# Designing a nanobody against an Actinomycetota acyl carrier protein

Target acyl carrier protein: MRKKGELVSDHTYEDRLAIREALQQFGRLNRPVAQLSDDSDLFAVGFTSHATVNVMLAIEDALDIEFPDELLNRSTFASIDSLAGAVQLSRGQL

Starting nanobody: DVQLVESGGGSVQAGGSLRLSCAASGRISSNTIMAWFRQAPGKEREFVVAILWGSGIASYADSVKGRFTISVDNAKDTVYLQMNSLKPEDTAVYYCAAHQLGRGPYESEDYWGLGTQVTVSS

Co-folded model of the target and the binder:
């Protein structure tokens, strides 16, 4: 049974899948999420400030987390990378 | 429990293609993530690709994007990895893995196959 290193490194892709699904369903982007890289500027492809709320809620539900208020700013929603970073920071809070 | 059986590995020359299969038995739901990892001798296991069973949303490692394609067959509870334009650097044991999305922080319900060898010669 090999748990230690596998569990920690193996699950970061889960966050990105949940983020991509939330963006596909609720982001109202002007192109399919499959065409985006993790560093693509989401606001440049039609992500609006009101869509960010729906995307945030979908991510929180899918991953059973809650974003701290200090992470609820425009830069957090600028890319899949920035959202993934915010998810990891949110897991660090108990 | 989920049991995972990989198949389709083998030897191929650089530039060739292989298609890996991962047959799952047990609980497969829309929240199930199916993933491929690989491990070359002397290296740490690395992520290759994952797919969310229900939606088909996938995320690829940069090193395989554009060359590998993951897909699901709901009727057979099977995930496929189509590997094109193979390089010697793709040589590794490929492992299929499964777990449920959304059990934070990390619930340990990961299931792993035994792996299938892929060898790409120049």
């Amino acid at each position: 049974m090999r748990k230690k290193g596998e569990l920690v490194s193996d699950h970061t892709y889960e966050d990105r899948l949940a983020i991509r699904e939330a963006l596909q369903q609720f982001g109202r982007l002007n192109r399919p999420v499959a065409q985006l890289s993790d560093d693509s500027d989401l606001f440049a492809v039609g992500f609006t400030s009101h869509a960010t709320v729906n995307v945030m809620l979908a991510i929180e539900d899918a991953l059973d987390i809650e974003f701290p208020d200090e992470l609820l700013n425009r830069s957090t929603f600028a890319s899949i990378d920035s959202l993934a970073g915010a998810v990891q920071l949110s897991r660090g809070q108990l | 429990d989920v049991q995972l059986v990989e198949s389709g590995g083998g030897s191929v020359q650089a530039g060739g293609s292989l298609r890996l299969s991962c047959a799952a038995s047990g609980r497969i739901s829309s929240n199930t993530i199916m993933a491929w990892f690989r491990q070359a001798p002397g290296k740490e296991r690395e992520f290759v690709v994952a797919i969310l069973w229900g939606s088909g949303i996938a995320s690829y490692a940069d090193s395989v994007k554009g060359r590998f394609t993951i897909s699901v067959d709901n009727a057979k509870d099977t995930v496929y990895l189509q590997m094109n334009s193979l390089k010697p650097e793709d040589t590794a044991v490929y492992y299929c893995a499964a777990h449920q999305l959304g059990r934070g922080p990390y619930e340990s319900e990961d299931y792993w196959g035994l792996g299938t060898q892929v060898t790409v010669s120049s």

The target site combines helical residues, including hydrophobic Y13, L17 and L63 and acidic E14 and E21, with loop residues such as G5 to V8. Numbering runs sequentially along each chain, not by an antibody scheme, and every mutation is in the binder. All structures and binding effects here are computed, not measured.

## 1. L52→F

How does L52→F in CDR2 change affinity? It probably lowers it. Neither the starting design nor this variant has a reliable pose, so contacts cannot say why.

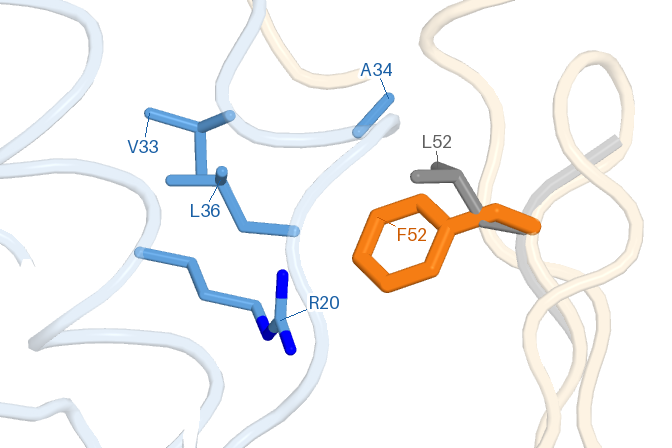
L52→F near target R20, V33, A34 and L36, with the old binder overlaid on the new pose (old side chain gray, new orange, target blue). These views use one predicted model apiece and draw its polar contacts as dashes; some don't hold up in repeat predictions, and the text doesn't count them.

## 2. Y106→T

What is the outcome of Y106→T in CDR3? Predicted binding is impaired. An aromatic ring gives way to a small polar group, but neither design is placed well enough to explain the loss.

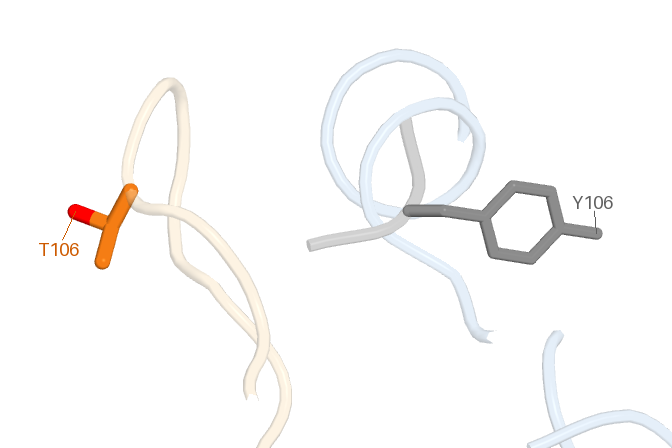
Y106→T in overlay, with no target residue close enough to draw.

## 3. G102→N

Does G102→N in CDR3 make the binder stick better? No, modelled binding worsens. The placement is still uncertain, and the starting design remains the current lead.

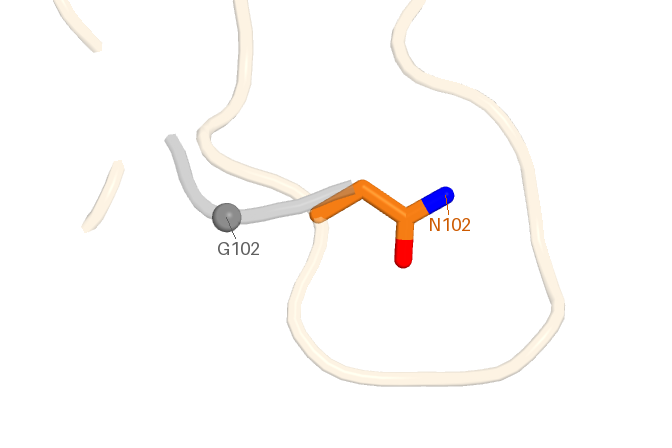
G102→N in overlay, with no target residue in range.

## 4. S108→R

How does S108→R in CDR3 affect affinity? It probably raises it. Where serine had no definable partners, arginine hydrogen-bonds to target H11 and forms a salt bridge with E14. Its long, positive side chain plausibly anchors the loop to this acidic spot. The variant becomes the current lead.

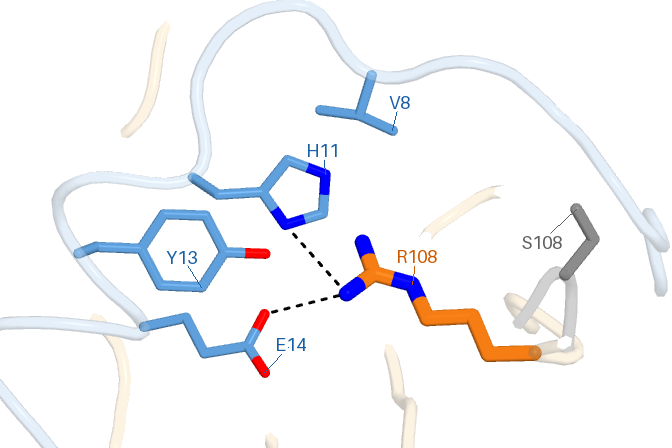
S108→R in overlay, with target V8, H11, Y13 and E14.

## 5. L52→F

What does L52→F do with binder R108 present? It severely impairs predicted binding. Leucine rests against target E21, whereas the phenylalanine variant has no dependable pose. The ring may be hard to accommodate in this particular arrangement.

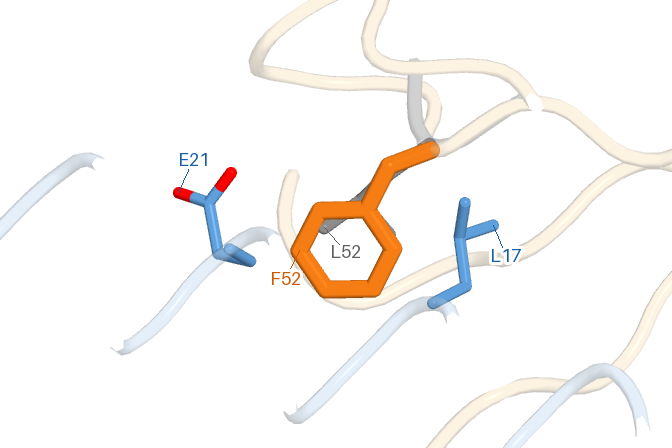
L52→F beside target L17 and E21.

## 6. L52→F and Y106→K

Does pairing L52→F with Y106→K help? No, binding is predicted to be much worse. Binder L52 touches target E21 and binder Y106 has no steady partner; with both replaced, the pose is unresolved. L52→F alone already costs heavily, so lysine's effect is unclear.

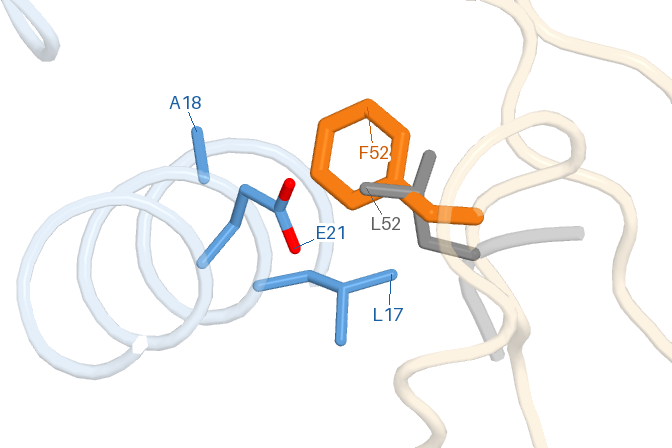
L52→F beside target L17, A18 and E21.

## 7. S55→K and R108→Y

How do S55→K in CDR2 and R108→Y change affinity? They probably lower it sharply. They remove the serine that hydrogen-bonds to target E21 and the arginine that holds target H11 and E14. No clear pose remains, and either mutation could be responsible.

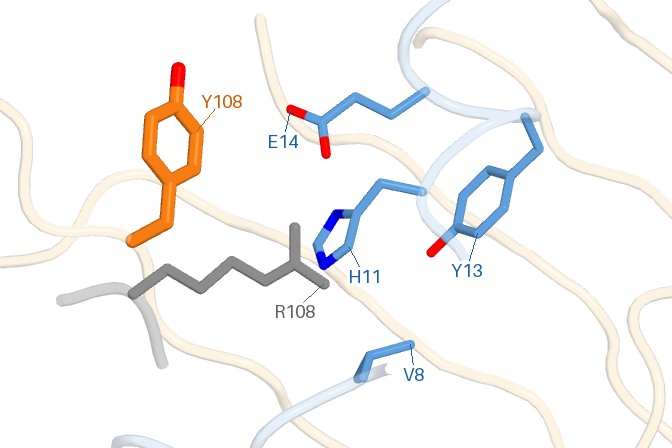
R108→Y laid onto the earlier pose, with target V8, H11, Y13 and E14.

## 8. S59→L, L101→R and Y106→M

What comes of combining S59→L, L101→R and Y106→M? Computed binding weakens. In the current lead, S59 in CDR2 lies against target L17, L101 in CDR3 meets target E14 and A18, and binder Y106 makes no lasting contact. The variant cannot be placed reliably, and the three effects cannot be separated.

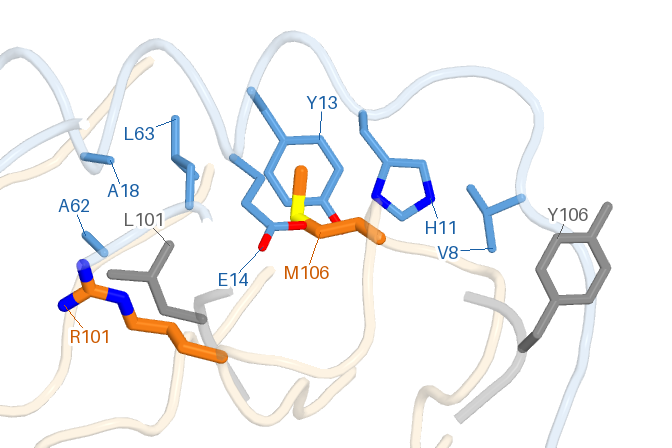
L101→R and Y106→M laid onto the earlier pose, near target Y13, E14, A18 and L63.

## 9. R108→K

Does R108→K tighten binding? No, it is expected to weaken it, and the pose becomes uncertain. Lysine keeps the charge, so arginine's broader hydrogen-bonding group may be what lets it engage target H11 and E14 together.

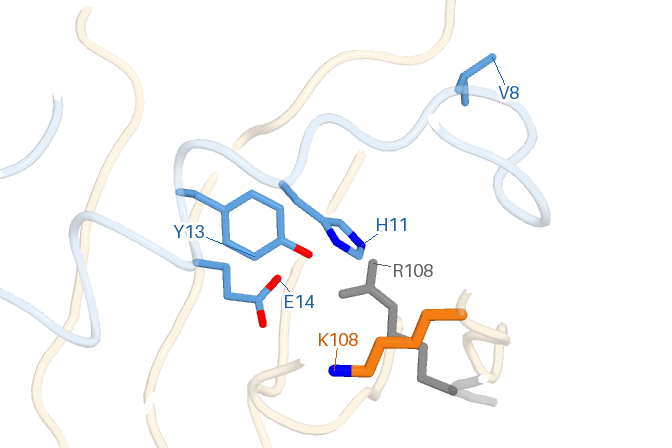
R108→K with target V8, H11, Y13 and E14.

## 10. S55→G

How does S55→G alter affinity? It probably lowers it greatly. The serine hydrogen-bonds to target E21, and the glycine variant has no settled placement. Losing the hydroxyl, loosening the loop or both could explain this.

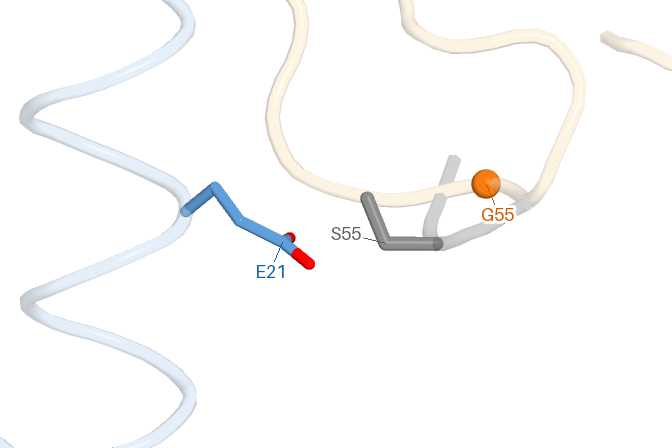
S55→G laid onto the earlier pose, beside target E21.

## 11. I57→V

What is the effect of I57→V in CDR2? Predicted binding improves. Isoleucine touches target R20, E21 and Q24, while the shorter valine keeps R20 and E21. Elsewhere, binder K65 gains a salt bridge with target D38, and binder R108, E109 and D110 lose links to target H11, R2 and K3, respectively.

The smaller side chain may let the binder seat more comfortably, though the contacts do not clearly explain the gain. V57 joins R108 in the current lead.

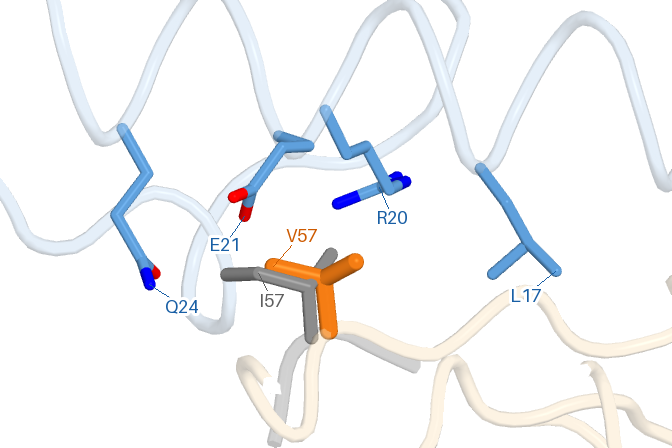
I57→V with target L17, R20, E21 and Q24.

## 12. L52→F

Does L52→F help alongside binder V57? No, modelled binding is worse. The ring adds target L17 to leucine's contact with E21, but the pose shifts. Binder H99 gains a hydrogen bond to target E14 as binder G102 loses one. Binder I33 leaves target Y13, and binder K65 approaches the like-charged target R20. These costs may outweigh the added packing.

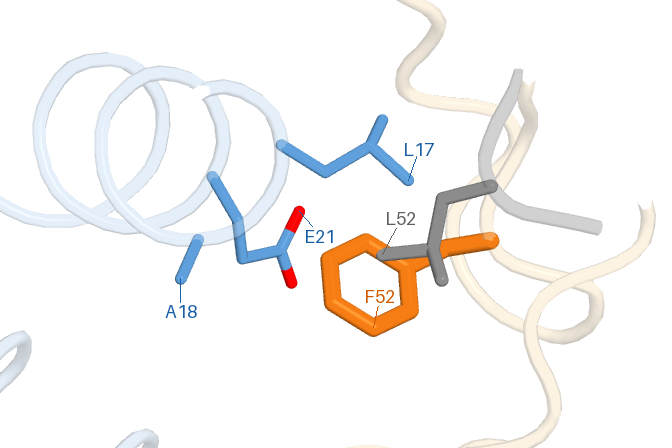
L52→F with target L17, A18 and E21.

## 13. L52→F and L101→I

How do L52→F and L101→I change affinity? They probably reduce it steeply. The leucines cover target E21, E14 and A18, and replacing both leaves no trustworthy pose. The drop exceeds that for L52→F alone, suggesting that isoleucine adds a cost in this setting.

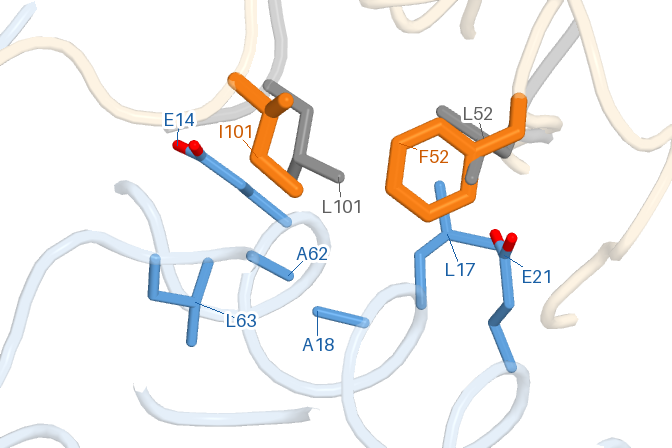
L101→I and L52→F near target E14, L17, E21 and L63.

## 14. R108→S

What follows from the reversion R108→S? Computed binding is badly impaired. Arginine here hydrogen-bonds to the backbone of target V8 and pairs with E14. Serine is short and uncharged, and the pose becomes unreliable, consistent with an anchoring role for arginine at this stage.

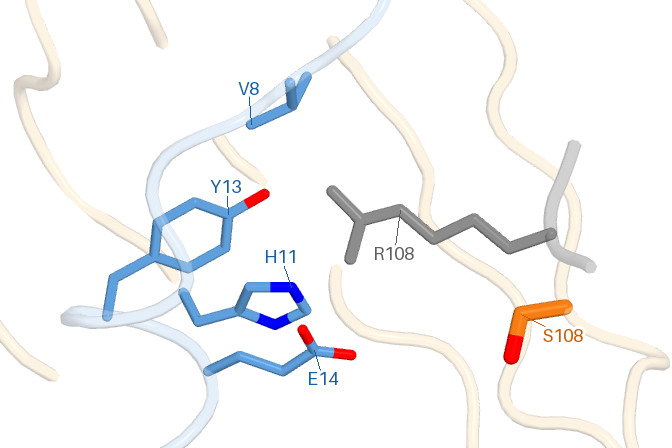
R108→S laid onto the earlier pose, with target V8, H11, Y13 and E14.

## 15. L52→I, G102→S and D110→K

Do L52→I, G102→S and D110→K make the binder stick better? Yes, predicted binding improves. Binder I52 reaches target L17 as well as E21. Binder S102 offers a hydroxyl and hydrogen-bonds to target E14, which glycine held through its backbone. Binder D110 had packed and hydrogen-bonded against target V8, whereas lysine only grazes target Y13.

The pose shifts, and binder I33 loses contact with target Y13 and E14. Binder R103 now bonds to the backbone of target D61 and leans on D64, while binder G104 pairs backbones with target L63. No single mutation can take the credit, and all three enter the current lead.

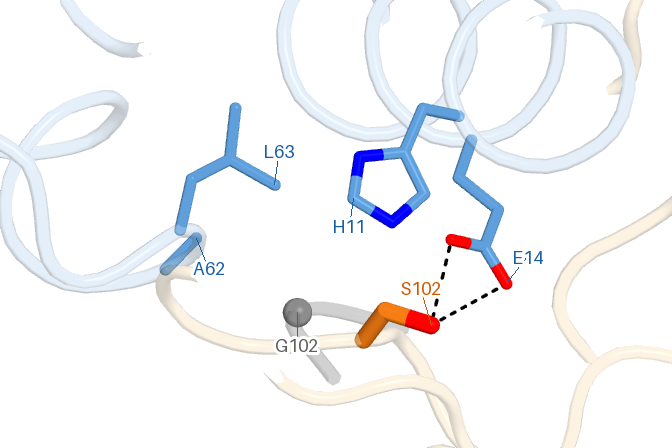
G102→S with target H11, E14, A62 and L63.

## 16. I52→F

How does I52→F change affinity? It probably leaves it about the same. Both side chains lie against target L17 and E21, so this arrangement seems to tolerate the ring without profiting from it. The current lead keeps I52.

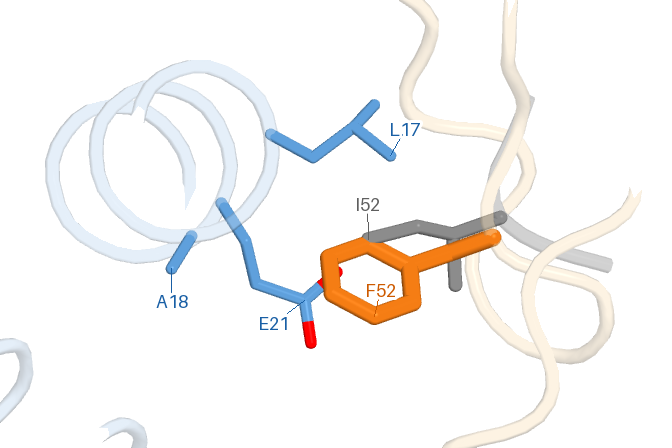
I52→F with target L17, A18 and E21.

## 17. L101→I and E107→A

What results from L101→I with E107→A in CDR3? Modelled binding improves. Position 101 gives up target E14 and A62 but keeps L63. Binder E107 had hydrogen-bonded to target H11 and touched E6, with its charge close to both E6 and D10 of the target. Alanine instead pairs backbones with target E6 and nestles against V8.

Binder P105 also gains a backbone hydrogen bond with target V8, and binder Y106 settles on target G5 and L7. Relief of charge repulsion may let the two loops meet, although neither mutation is tested alone. Both are kept.

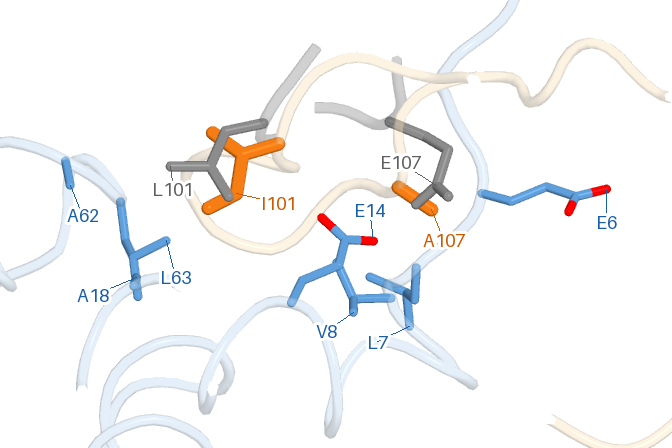
E107→A and L101→I near target E6, L7, V8, E14 and L63.

## What does this target want from a binder?

The best design carries L52→I, I57→V, L101→I, G102→S, E107→A, S108→R and D110→K. It has a confidently modelled interface and is predicted to bind far better than the start.

Final nanobody: DVQLVESGGGSVQAGGSLRLSCAASGRISSNTIMAWFRQAPGKEREFVVAIIWGSGVASYADSVKGRFTISVDNAKDTVYLQMNSLKPEDTAVYYCAAHQISRGPYAREKYWGLGTQVTVSS

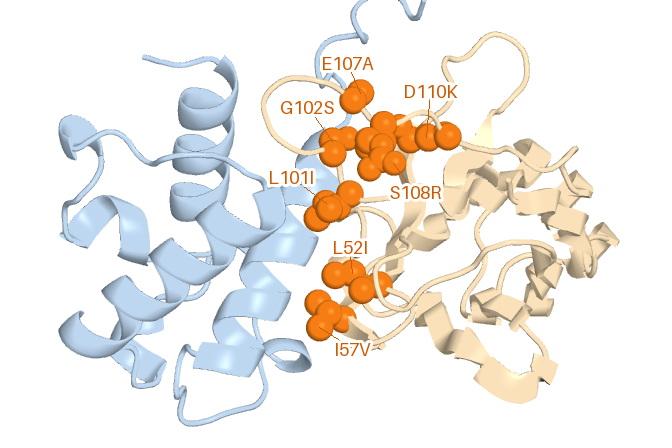
The final complex, with the target pale blue, the binder pale orange and side chains that differ from the start as orange spheres.

The predictions favor hydrophobic cover for the target's helical face, edged with hydrogen bonds. Binder F37, F47, A50 and H99 surround target Y13, while binder I33, I52 and S59 cover target L17. Around target E21, they favor aliphatic side chains at binder positions 52 and 57 and a hydrogen-bonding serine at 55.

In CDR3, the favored combination sets S102 against target E14, I101 against target L63, and R103 and G104 along the backbone of target D61 to L63. Aromatic Y106 and small, neutral A107 meet the target's G5 to V8 loop. Arginine is preferred at binder position 108 wherever it is compared, though it is not among the final contacts.

The predictions argue against glycine at 55, lysine or serine at 108 and, more tentatively, an acidic residue at 107. Phenylalanine at 52 is at best neutral and more often costly.